Fitting a nanobody to a charged edge of an NTF2 fold

A surface that mixes exposed hydrophobic side chains with charges of both signs poses a double problem. A binder has to cover the greasy parts while replacing the water it strips from the polar ones. The strands and loops at this site, on an NTF2 fold domain-containing protein from a Verrucomicrobiota bacterium, form such a surface. All structures and binding effects described here are predicted by computation, and none has been measured.

Target sequence: MRAAFLTVLLAVFSANAQVKDPWTQPHALVPDKETAIKIAEAVLFPIYGEGRISGERPYKVTLTDGFWRVTGSLPPTLPGEVMFGGTFYITISQWDARVIEIGHEE

Starting nanobody: QVQLQESGGGLVQPGGSLRLSCAASGSISRGFILGWYRQAPGKQRELVAAISSVGVAKYADSVKGRFTISRDNAKNTVYLQMNSLKPEDTAVYYCTAYNFRTEERYWGQGTQVTVSS

Here is the predicted structure of the unmutated complex.
């Protein structure tokens, strides 16, 4: 009988439904630039050194298709001066804060 | 340069399914996000779904639970499985590739999806 089968399925679903998930994620974990920068620094400072990373401010911060990109800047130069070297880069998922790509160019 | 070729669009009844494919030619690096945008007549082009090279996906709220994006890195191909289609899903669907390193975005020519009874 269809009602008897539904009752068995509902009891199984009811048992599962009574197990409350302690956290169901309602919103993106990285909702804004400021949060993206904090995560970027927290990850990059131990790897590359606080002085090196913070010396690449101001950061460029963009959000594209749900992915934050944070990159450093080269220091300003005097007229006729050429600066060599690269900056850090990091890509972070807006939704769950996963680091997708990270590095520092020479 | 990256060239993108879509396939799989067409006409389907409400509640039906379609699977879009997009083959990318050229060099695809780990810094590329692949995905799908759509544009309905008189509306702005909007993100549908995007997927990183490691399989982390983003969906528009309007398609969550109905659409699934996937990526085959060996074939440089991105797929959009569209289930439980609604008339409001009617649009031209564009494959896209975005390179975070160069900040360049590439577009396919688009494929029409029409959901009509």
């Amino acid at each position: 009988m269809r009602a008897a089968f539904l009752t068995v399925l509902l009891a199984v679903f009811s048992a599962n439904a009574q197990v409350k998930d302690p956290w169901t994620q309602p919103h993106a974990l990285v909702p804004d630039k400021e949060t993206a920068i904090k995560i970027a620094e927290a990850v990059l400072f131990p790897i590359y050194g606080e002085g090196r990373i913070s010396g690449e401010r101001p950061y460029k911060v963009t959000l594209t298709d749900g992915f934050w990109r944070v990159t450093g800047s080269l220091p300003p130069t005097l007229p006729g001066e050429v600066m060599f070297g690269g900056t850090f880069y990091i890509t972070i998922s807006q939704w769950d804060a996963r680091v997708i790509e990270i590095g520092h160019e020479e | 340069q990256v060239q993108l070729q879509e396939s799989g669009g067409g006409l389907v009844q409400p509640g039906g399914s379609l699977r879009l494919s997009c083959a990318a030619s050229g060099s695809i690096s780990r810094g590329f996000i692949l995905g799908w945008y759509r544009q309905a007549p008189g509306k702005q082009r909007e993100l549908v779904a995007a997927i990183s090279s490691v399989g982390v996906a983003k969906y528009a709220d309007s398609v969550k639970g109905r659409f699934t994006i996937s990526r085959d890195n060996a074939k440089n191909t991105v797929y959009l499985q569209m289930n439980s289609l609604k008339p409001e899903d009617t649009a031209v669907y564009y494959c896209t590739a975005y390179n975070f390193r160069t900040e360049e975005r590439y577009w396919g020519q688009g494929t029409q999806v029409t959901v009509s009874s």

Numbering runs sequentially along each chain and follows no antibody scheme. At the outset, the binder's Tyr37, Leu47, Ala50 and Arg105 surround the target's Asp65. The binder's Ile33, Ser52, Val54 and Val56 cover the target's Phe67 and Ile100, while CDR3 reaches toward the target's Lys60, Thr64, Arg69 and Thr91. Each mutant of the binder is compared with the current lead, initially this starting design.

After K58N in CDR2, the binder is predicted to bind tighter. Lysine only rests against the target's Gly66. Asparagine keeps that contact, reaches Phe67 and hydrogen-bonds to the backbone of Asp65, which plausibly outweighs the binder's Val56 losing touch with Phe67. This mutant becomes the current lead.

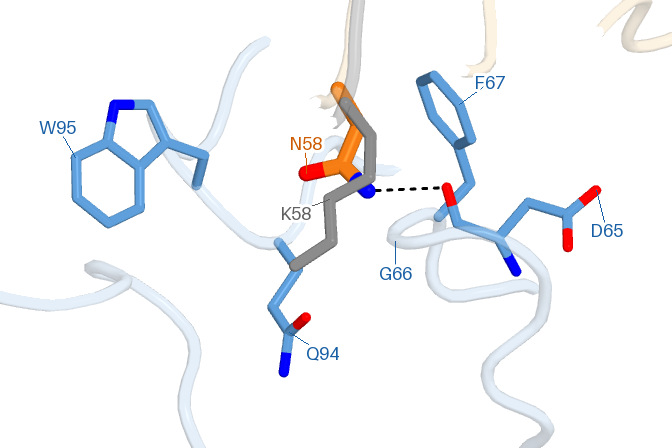
K58N beside target Asp65, Gly66 and Phe67, with the old side chain in gray, the new one in orange and target residues in blue. Throughout, dashed lines are the polar contacts of just the one model drawn; the text goes by what most predictions agree on, which may be fewer bonds.

Combining I33N in CDR1 with A57G in CDR2 strongly disfavors modelled binding. Ile33 lies against the target's Phe67, which Ala57 merely grazes, and the mutant has no reliable binding pose. A polar amide may be a poor cover for that ring, although glycine could also loosen CDR2.

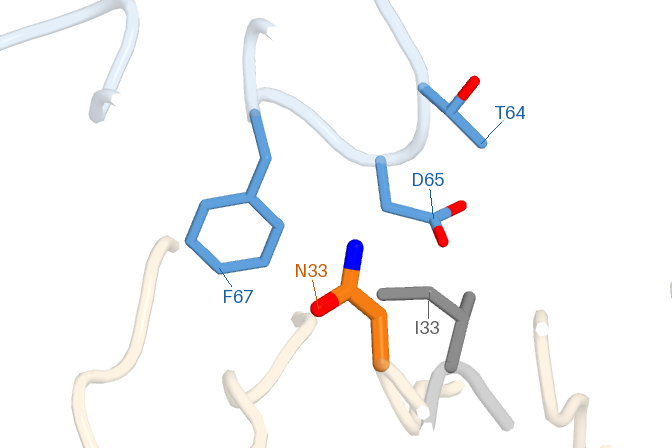
I33N with target Thr64, Asp65 and Phe67.

It would seem that R105T in CDR3 leaves predicted affinity far lower. Arg105 forms a salt bridge with the target's Asp65, and with the short, neutral threonine no convincing complex emerges. This lone mutation suggests that the partly enclosed carboxylate needs a positive partner.

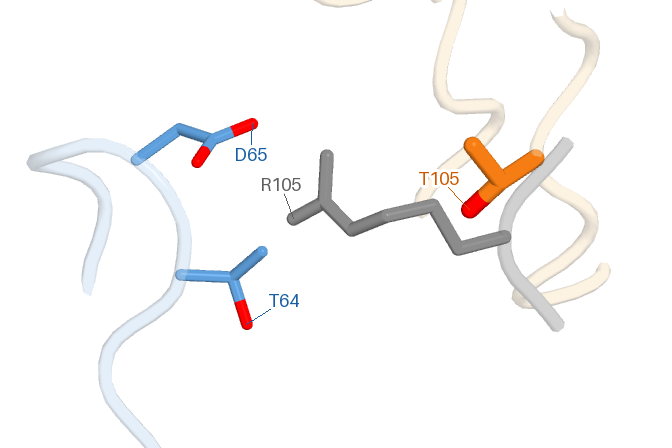
R105T with target Thr64 and Asp65.

After N58P, the binder is expected to bind more loosely. Proline still touches the target's Gly66 and Phe67, and the binder's Val56 regains Phe67. However, proline cannot donate a hydrogen bond, and losing the link to the Asp65 backbone probably accounts for the decline.

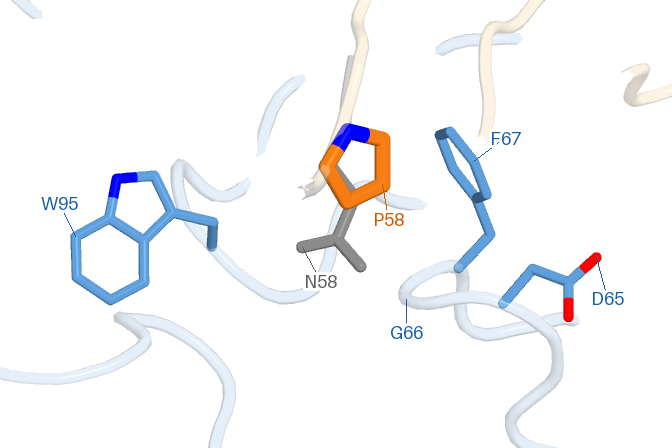
N58P with target Asp65, Gly66 and Phe67.

N58H together with N99S in CDR3 favors binding in the prediction. Histidine gives up asparagine's hydrogen bond but fits against the target's Asp65, Gly66 and Phe67, so engaging Asp65 may matter more than the exact means. Position 99 makes no lasting target contact before or after, though an indirect contribution cannot be excluded. Both mutations enter the current lead.

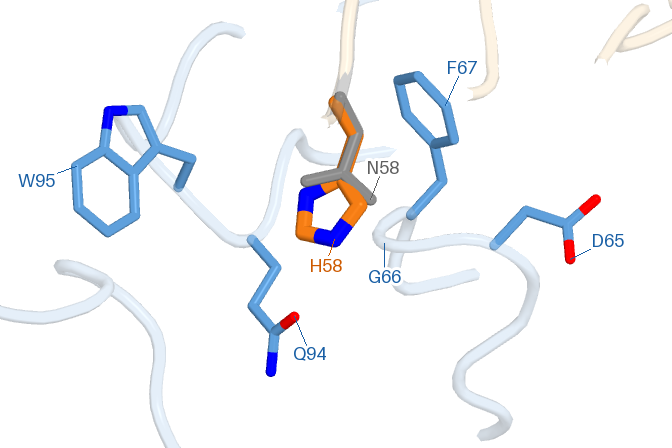
N58H with target Asp65, Gly66 and Phe67.

A50M and V56Y, both in CDR2, appear to leave computed affinity much lower. Ala50 sits against the target's Asp65, and Val56 against Phe67, Arg98 and Ile100. The mutant finds no dependable pose, perhaps because one or both larger side chains crowd the interface.

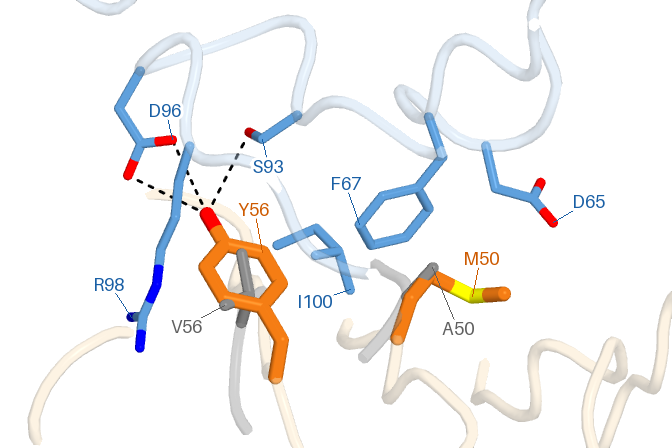
A50M and V56Y with target Asp65, Phe67, Arg98 and Ile100.

After V56N and R105K, predicted binding is weaker. Asn56 keeps valine's contacts and adds hydrogen bonds to the target's Ser93 and Asp96, while Lys105 preserves the salt bridge to Asp65. The contacts therefore do not explain the loss. Burying an amide has a cost, and lysine offers less hydrogen bonding than arginine, so either could be responsible.

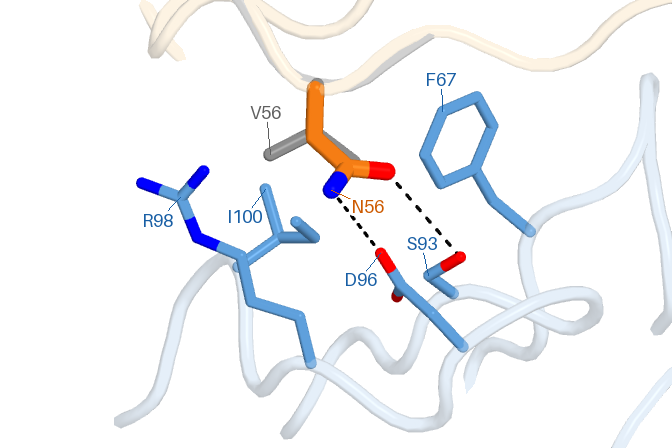
V56N with target Phe67, Ser93, Asp96, Arg98 and Ile100.

E103L in CDR3 disfavors computed binding. Glutamate pairs with the target's Lys60, whereas leucine finds no stable contact. The binder's Ser52 picks up the target's Ile100, but that apparently does not repay the missing salt bridge.

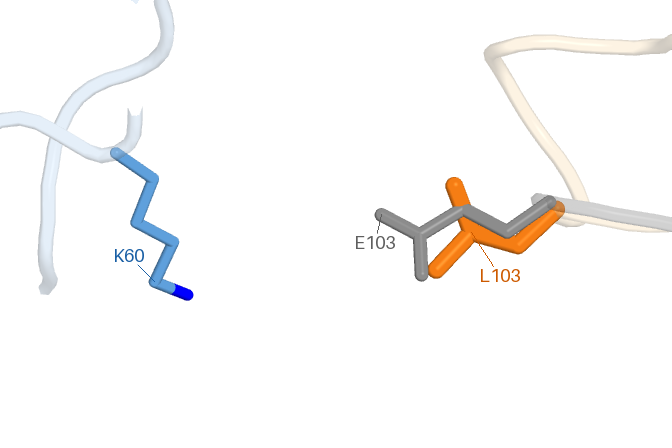
E103L with target Lys60.

It would seem that A50F with R105M leaves modelled affinity far lower. The pair puts a bulky ring where alanine meets the target's Asp65 and removes the charge that pairs with that same aspartate. No credible pose results, and since R105T alone has a similar effect, the ring's share is uncertain.

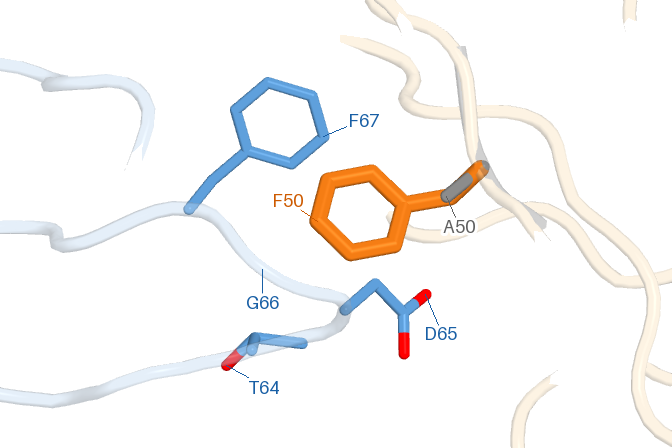
A50F, laid onto the earlier design's pose, with target Thr64, Asp65, Gly66 and Phe67.

After I28T and F32W in CDR1, the binder is predicted to bind tighter. Neither position holds a steady target contact with either side chain, and the binder's Phe100 even loses the target's Thr64. The contacts offer no explanation, although a change in loop shape is conceivable. Both mutations are carried into the current lead.

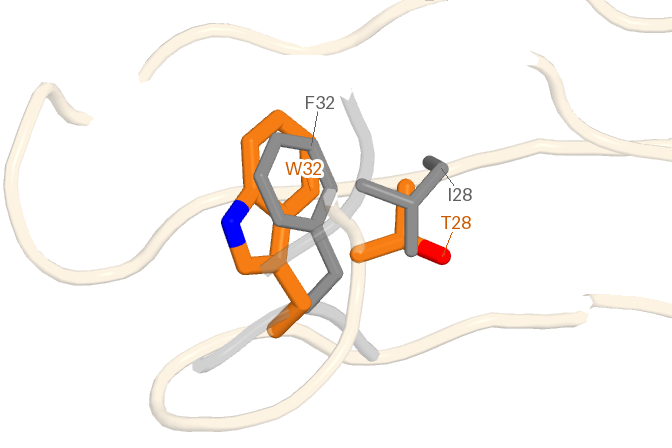
I28T and F32W, with no target residue near enough to be drawn.

R30S in CDR1 combined with H58D disfavors predicted binding. In the current lead, Arg30 forms a salt bridge with the target's Glu101 and a hydrogen bond to the Ile102 backbone, whereas serine only brushes Glu101. Asp58 retains just Gly66 of histidine's target partners, possibly because the nearby Asp65 repels it. Either loss could matter.

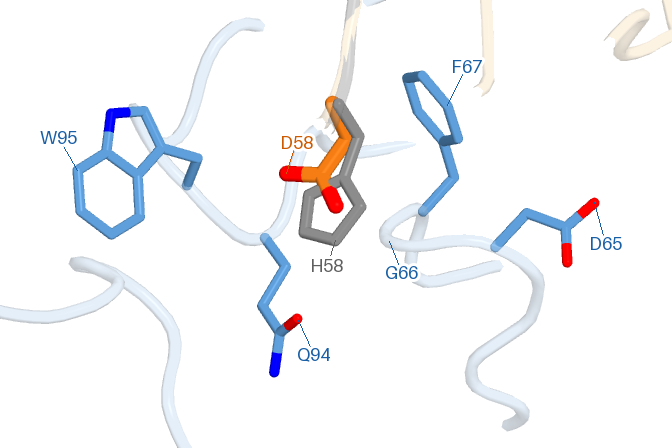
H58D with target Asp65, Gly66 and Phe67.

V56T with Y98W in CDR3 seems to leave expected affinity lower. Threonine keeps valine's contacts and adds a hydrogen bond to the target's Arg98. Tryptophan meets the target's Thr64 as tyrosine does, while the binder's His58 slips off Phe67. The cause is unresolved, but again an extra hydrogen bond from position 56 comes without an overall gain.

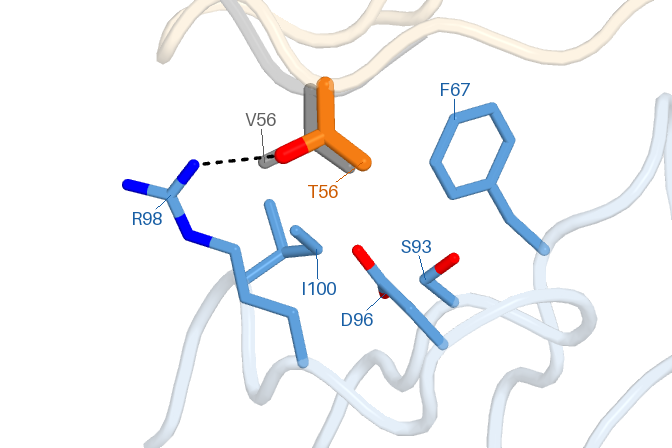
V56T with target Phe67, Arg98 and Ile100.

After A50V and F100A, the binder is modelled as binding far more loosely. Valine adds branching beside the target's Asp65, and alanine removes the CDR3 ring that lies across the target's Arg69 and Thr91. No reliable pose remains, which could reflect crowding at one spot, a gap at the other, or both.

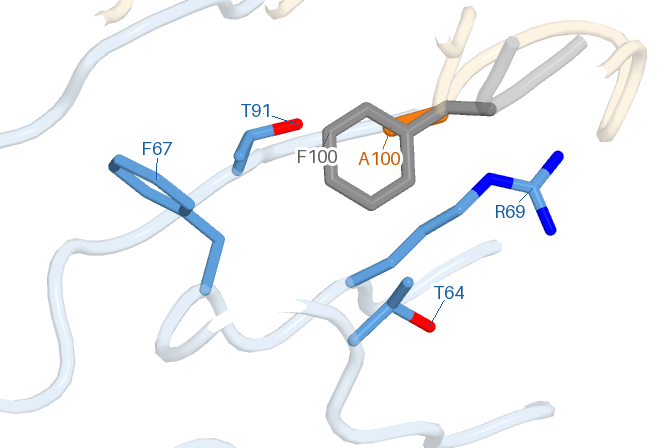
F100A with target Thr64, Phe67, Arg69 and Thr91.

A50K and S52F within CDR2 strongly disfavor computed binding. The small original residues fit against the target's Asp65 and against Phe67 and Ile100, respectively. Lysine and phenylalanine look like chemical matches for those partners, yet the mutant has no convincing pose, suggesting that room is the limitation.

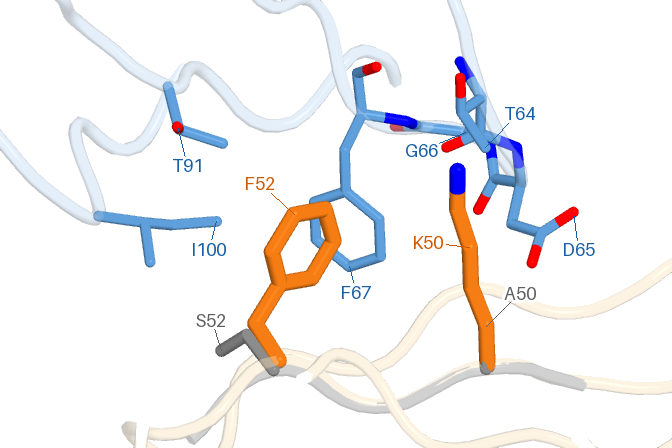
A50K and S52F, laid onto the earlier design's pose, with target Asp65, Phe67 and Ile100.

It would seem that Y98T leaves predicted affinity much lower. Tyrosine rests against the target's Thr64, while the shorter threonine scarcely reaches Thr64 or Asp65. With nothing else mutated, the result suggests that this position needs the reach and broad face of a ring.

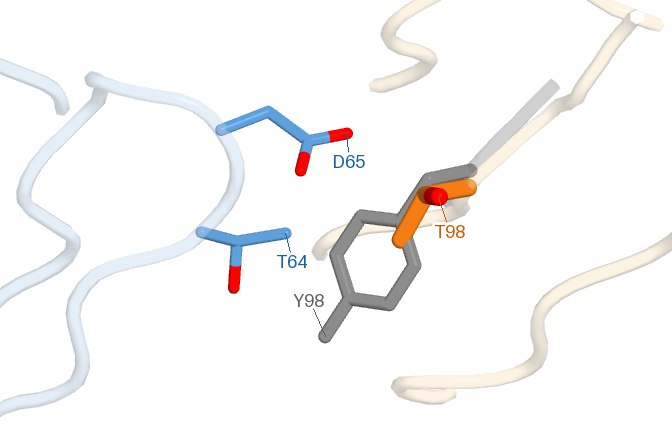
Y98T with target Thr64 and Asp65.

After I33L and R105E, the binder is expected to bind far more loosely. Leucine reshapes the side chain covering the target's Phe67, and glutamate replaces the positive partner of Asp65 with a like charge. The complex has no dependable pose. Repulsion is a plausible cause, leaving leucine's own effect unknown.

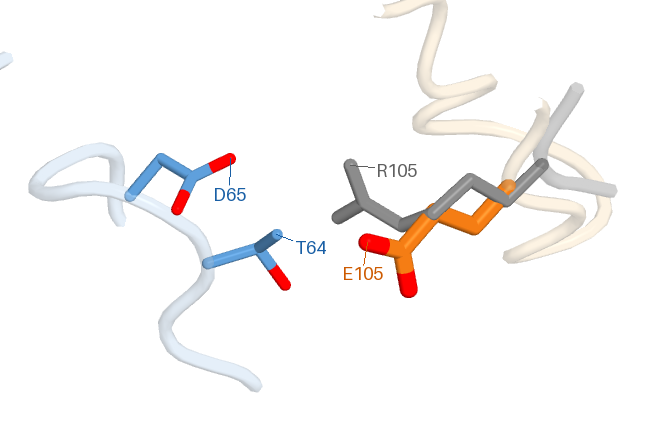
R105E with target Thr64 and Asp65.

R30H together with H58L strongly disfavors modelled binding. His30 loses arginine's hold on the target's Glu101 and Ile102, and Leu58 touches Gly66 and Phe67 but not Asp65. The pose shifts, bringing the binder's Ser53 to the target's Glu101, and its Phe100 and Arg105 to Thr64. These gains apparently fail to compensate, especially as the binder's Val56 leaves the target's Arg98 and Phe100 leaves Thr91.

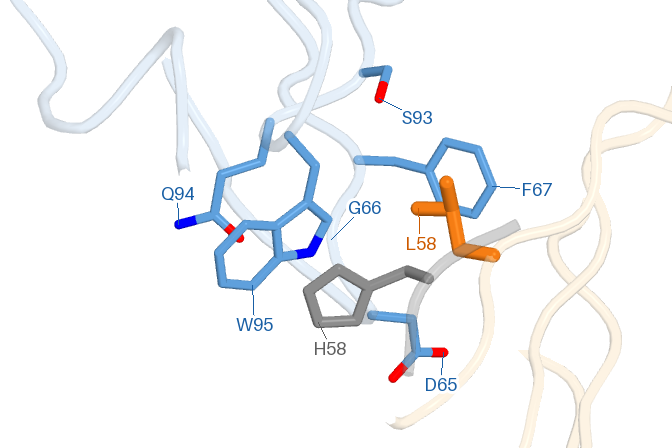
H58L with target Asp65, Gly66 and Phe67.

S52R with R105K appears to leave computed affinity far lower. A long, charged side chain replaces serine beside the target's hydrophobic Phe67 and Ile100, and no credible pose is found. Lys105 keeps the Asp65 salt bridge in the earlier V56N mutant, so Arg52 is the likelier culprit, though it is not tested alone.

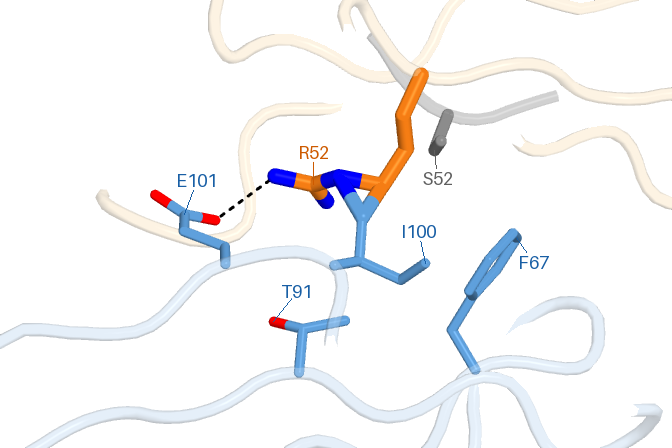
S52R with target Phe67, Thr91, Ile100 and Glu101.

After R30S and F100R, predicted binding is much weaker. Ser30 loses the target's Glu101 and Ile102. The binder's Arg100 makes its own salt bridge to Glu101, but gives up Thr91 and places a positive charge against the target's Arg69. Repulsion there may compound the loss of Arg30.

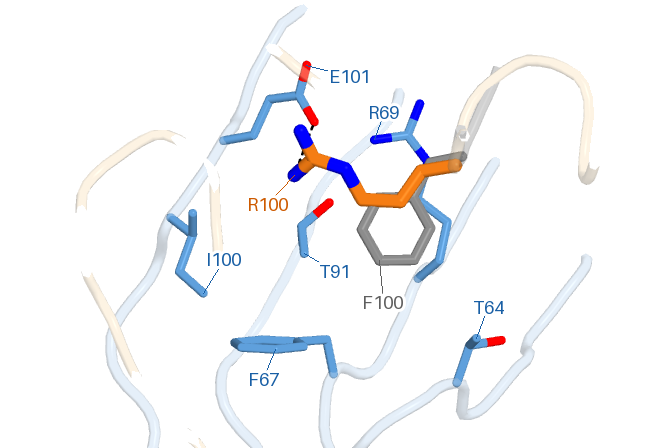
F100R with target Arg69, Thr91 and Glu101.

The best design overall carries I28T, F32W, K58H and N99S. It has a confidently modelled interface and is predicted to bind far better than the starting nanobody.

Final nanobody: QVQLQESGGGLVQPGGSLRLSCAASGSTSRGWILGWYRQAPGKQRELVAAISSVGVAHYADSVKGRFTISRDNAKNTVYLQMNSLKPEDTAVYYCTAYSFRTEERYWGQGTQVTVSS

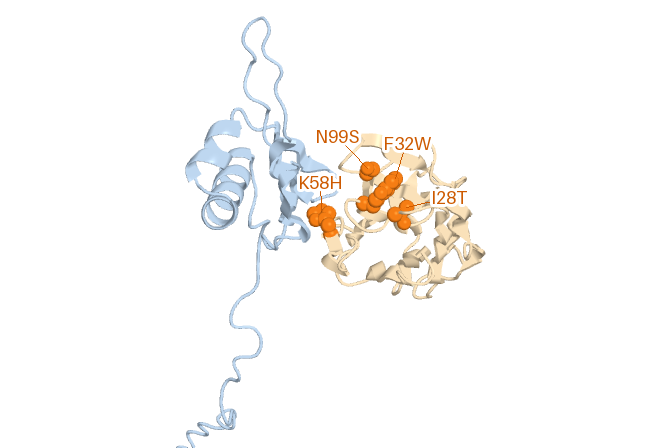
The final complex, with the target in pale blue, the binder in pale orange and side chains that differ from the start as orange spheres.

The predictions favor a binder that surrounds the target's Asp65, with Arg105 supplying positive charge beside Tyr37, Leu47 and a small Ala50. At binder position 58 they favor histidine or asparagine, both of which engage Asp65. They also favor an aromatic Tyr98 against the target's Thr64, an acidic Glu103 opposite its Lys60 and, on evidence from paired mutations only, Arg30 opposite its Glu101.

Over the target's Phe67 and Ile100, the favored binder keeps compact side chains: hydrophobic Ile33, Val54 and Val56, and a small Ser52. Its Phe100 offers a neutral ring to the target's Arg69 and Thr91. Thr28, Trp32 and Ser99 accompany predicted gains, but their individual roles are unknown. The predictions argue against breaking the salt bridges or putting like charges near the target's Asp65 or Arg69 and, more tentatively, against adding bulk at binder positions 50 and 52 or polarity at 33 and 56.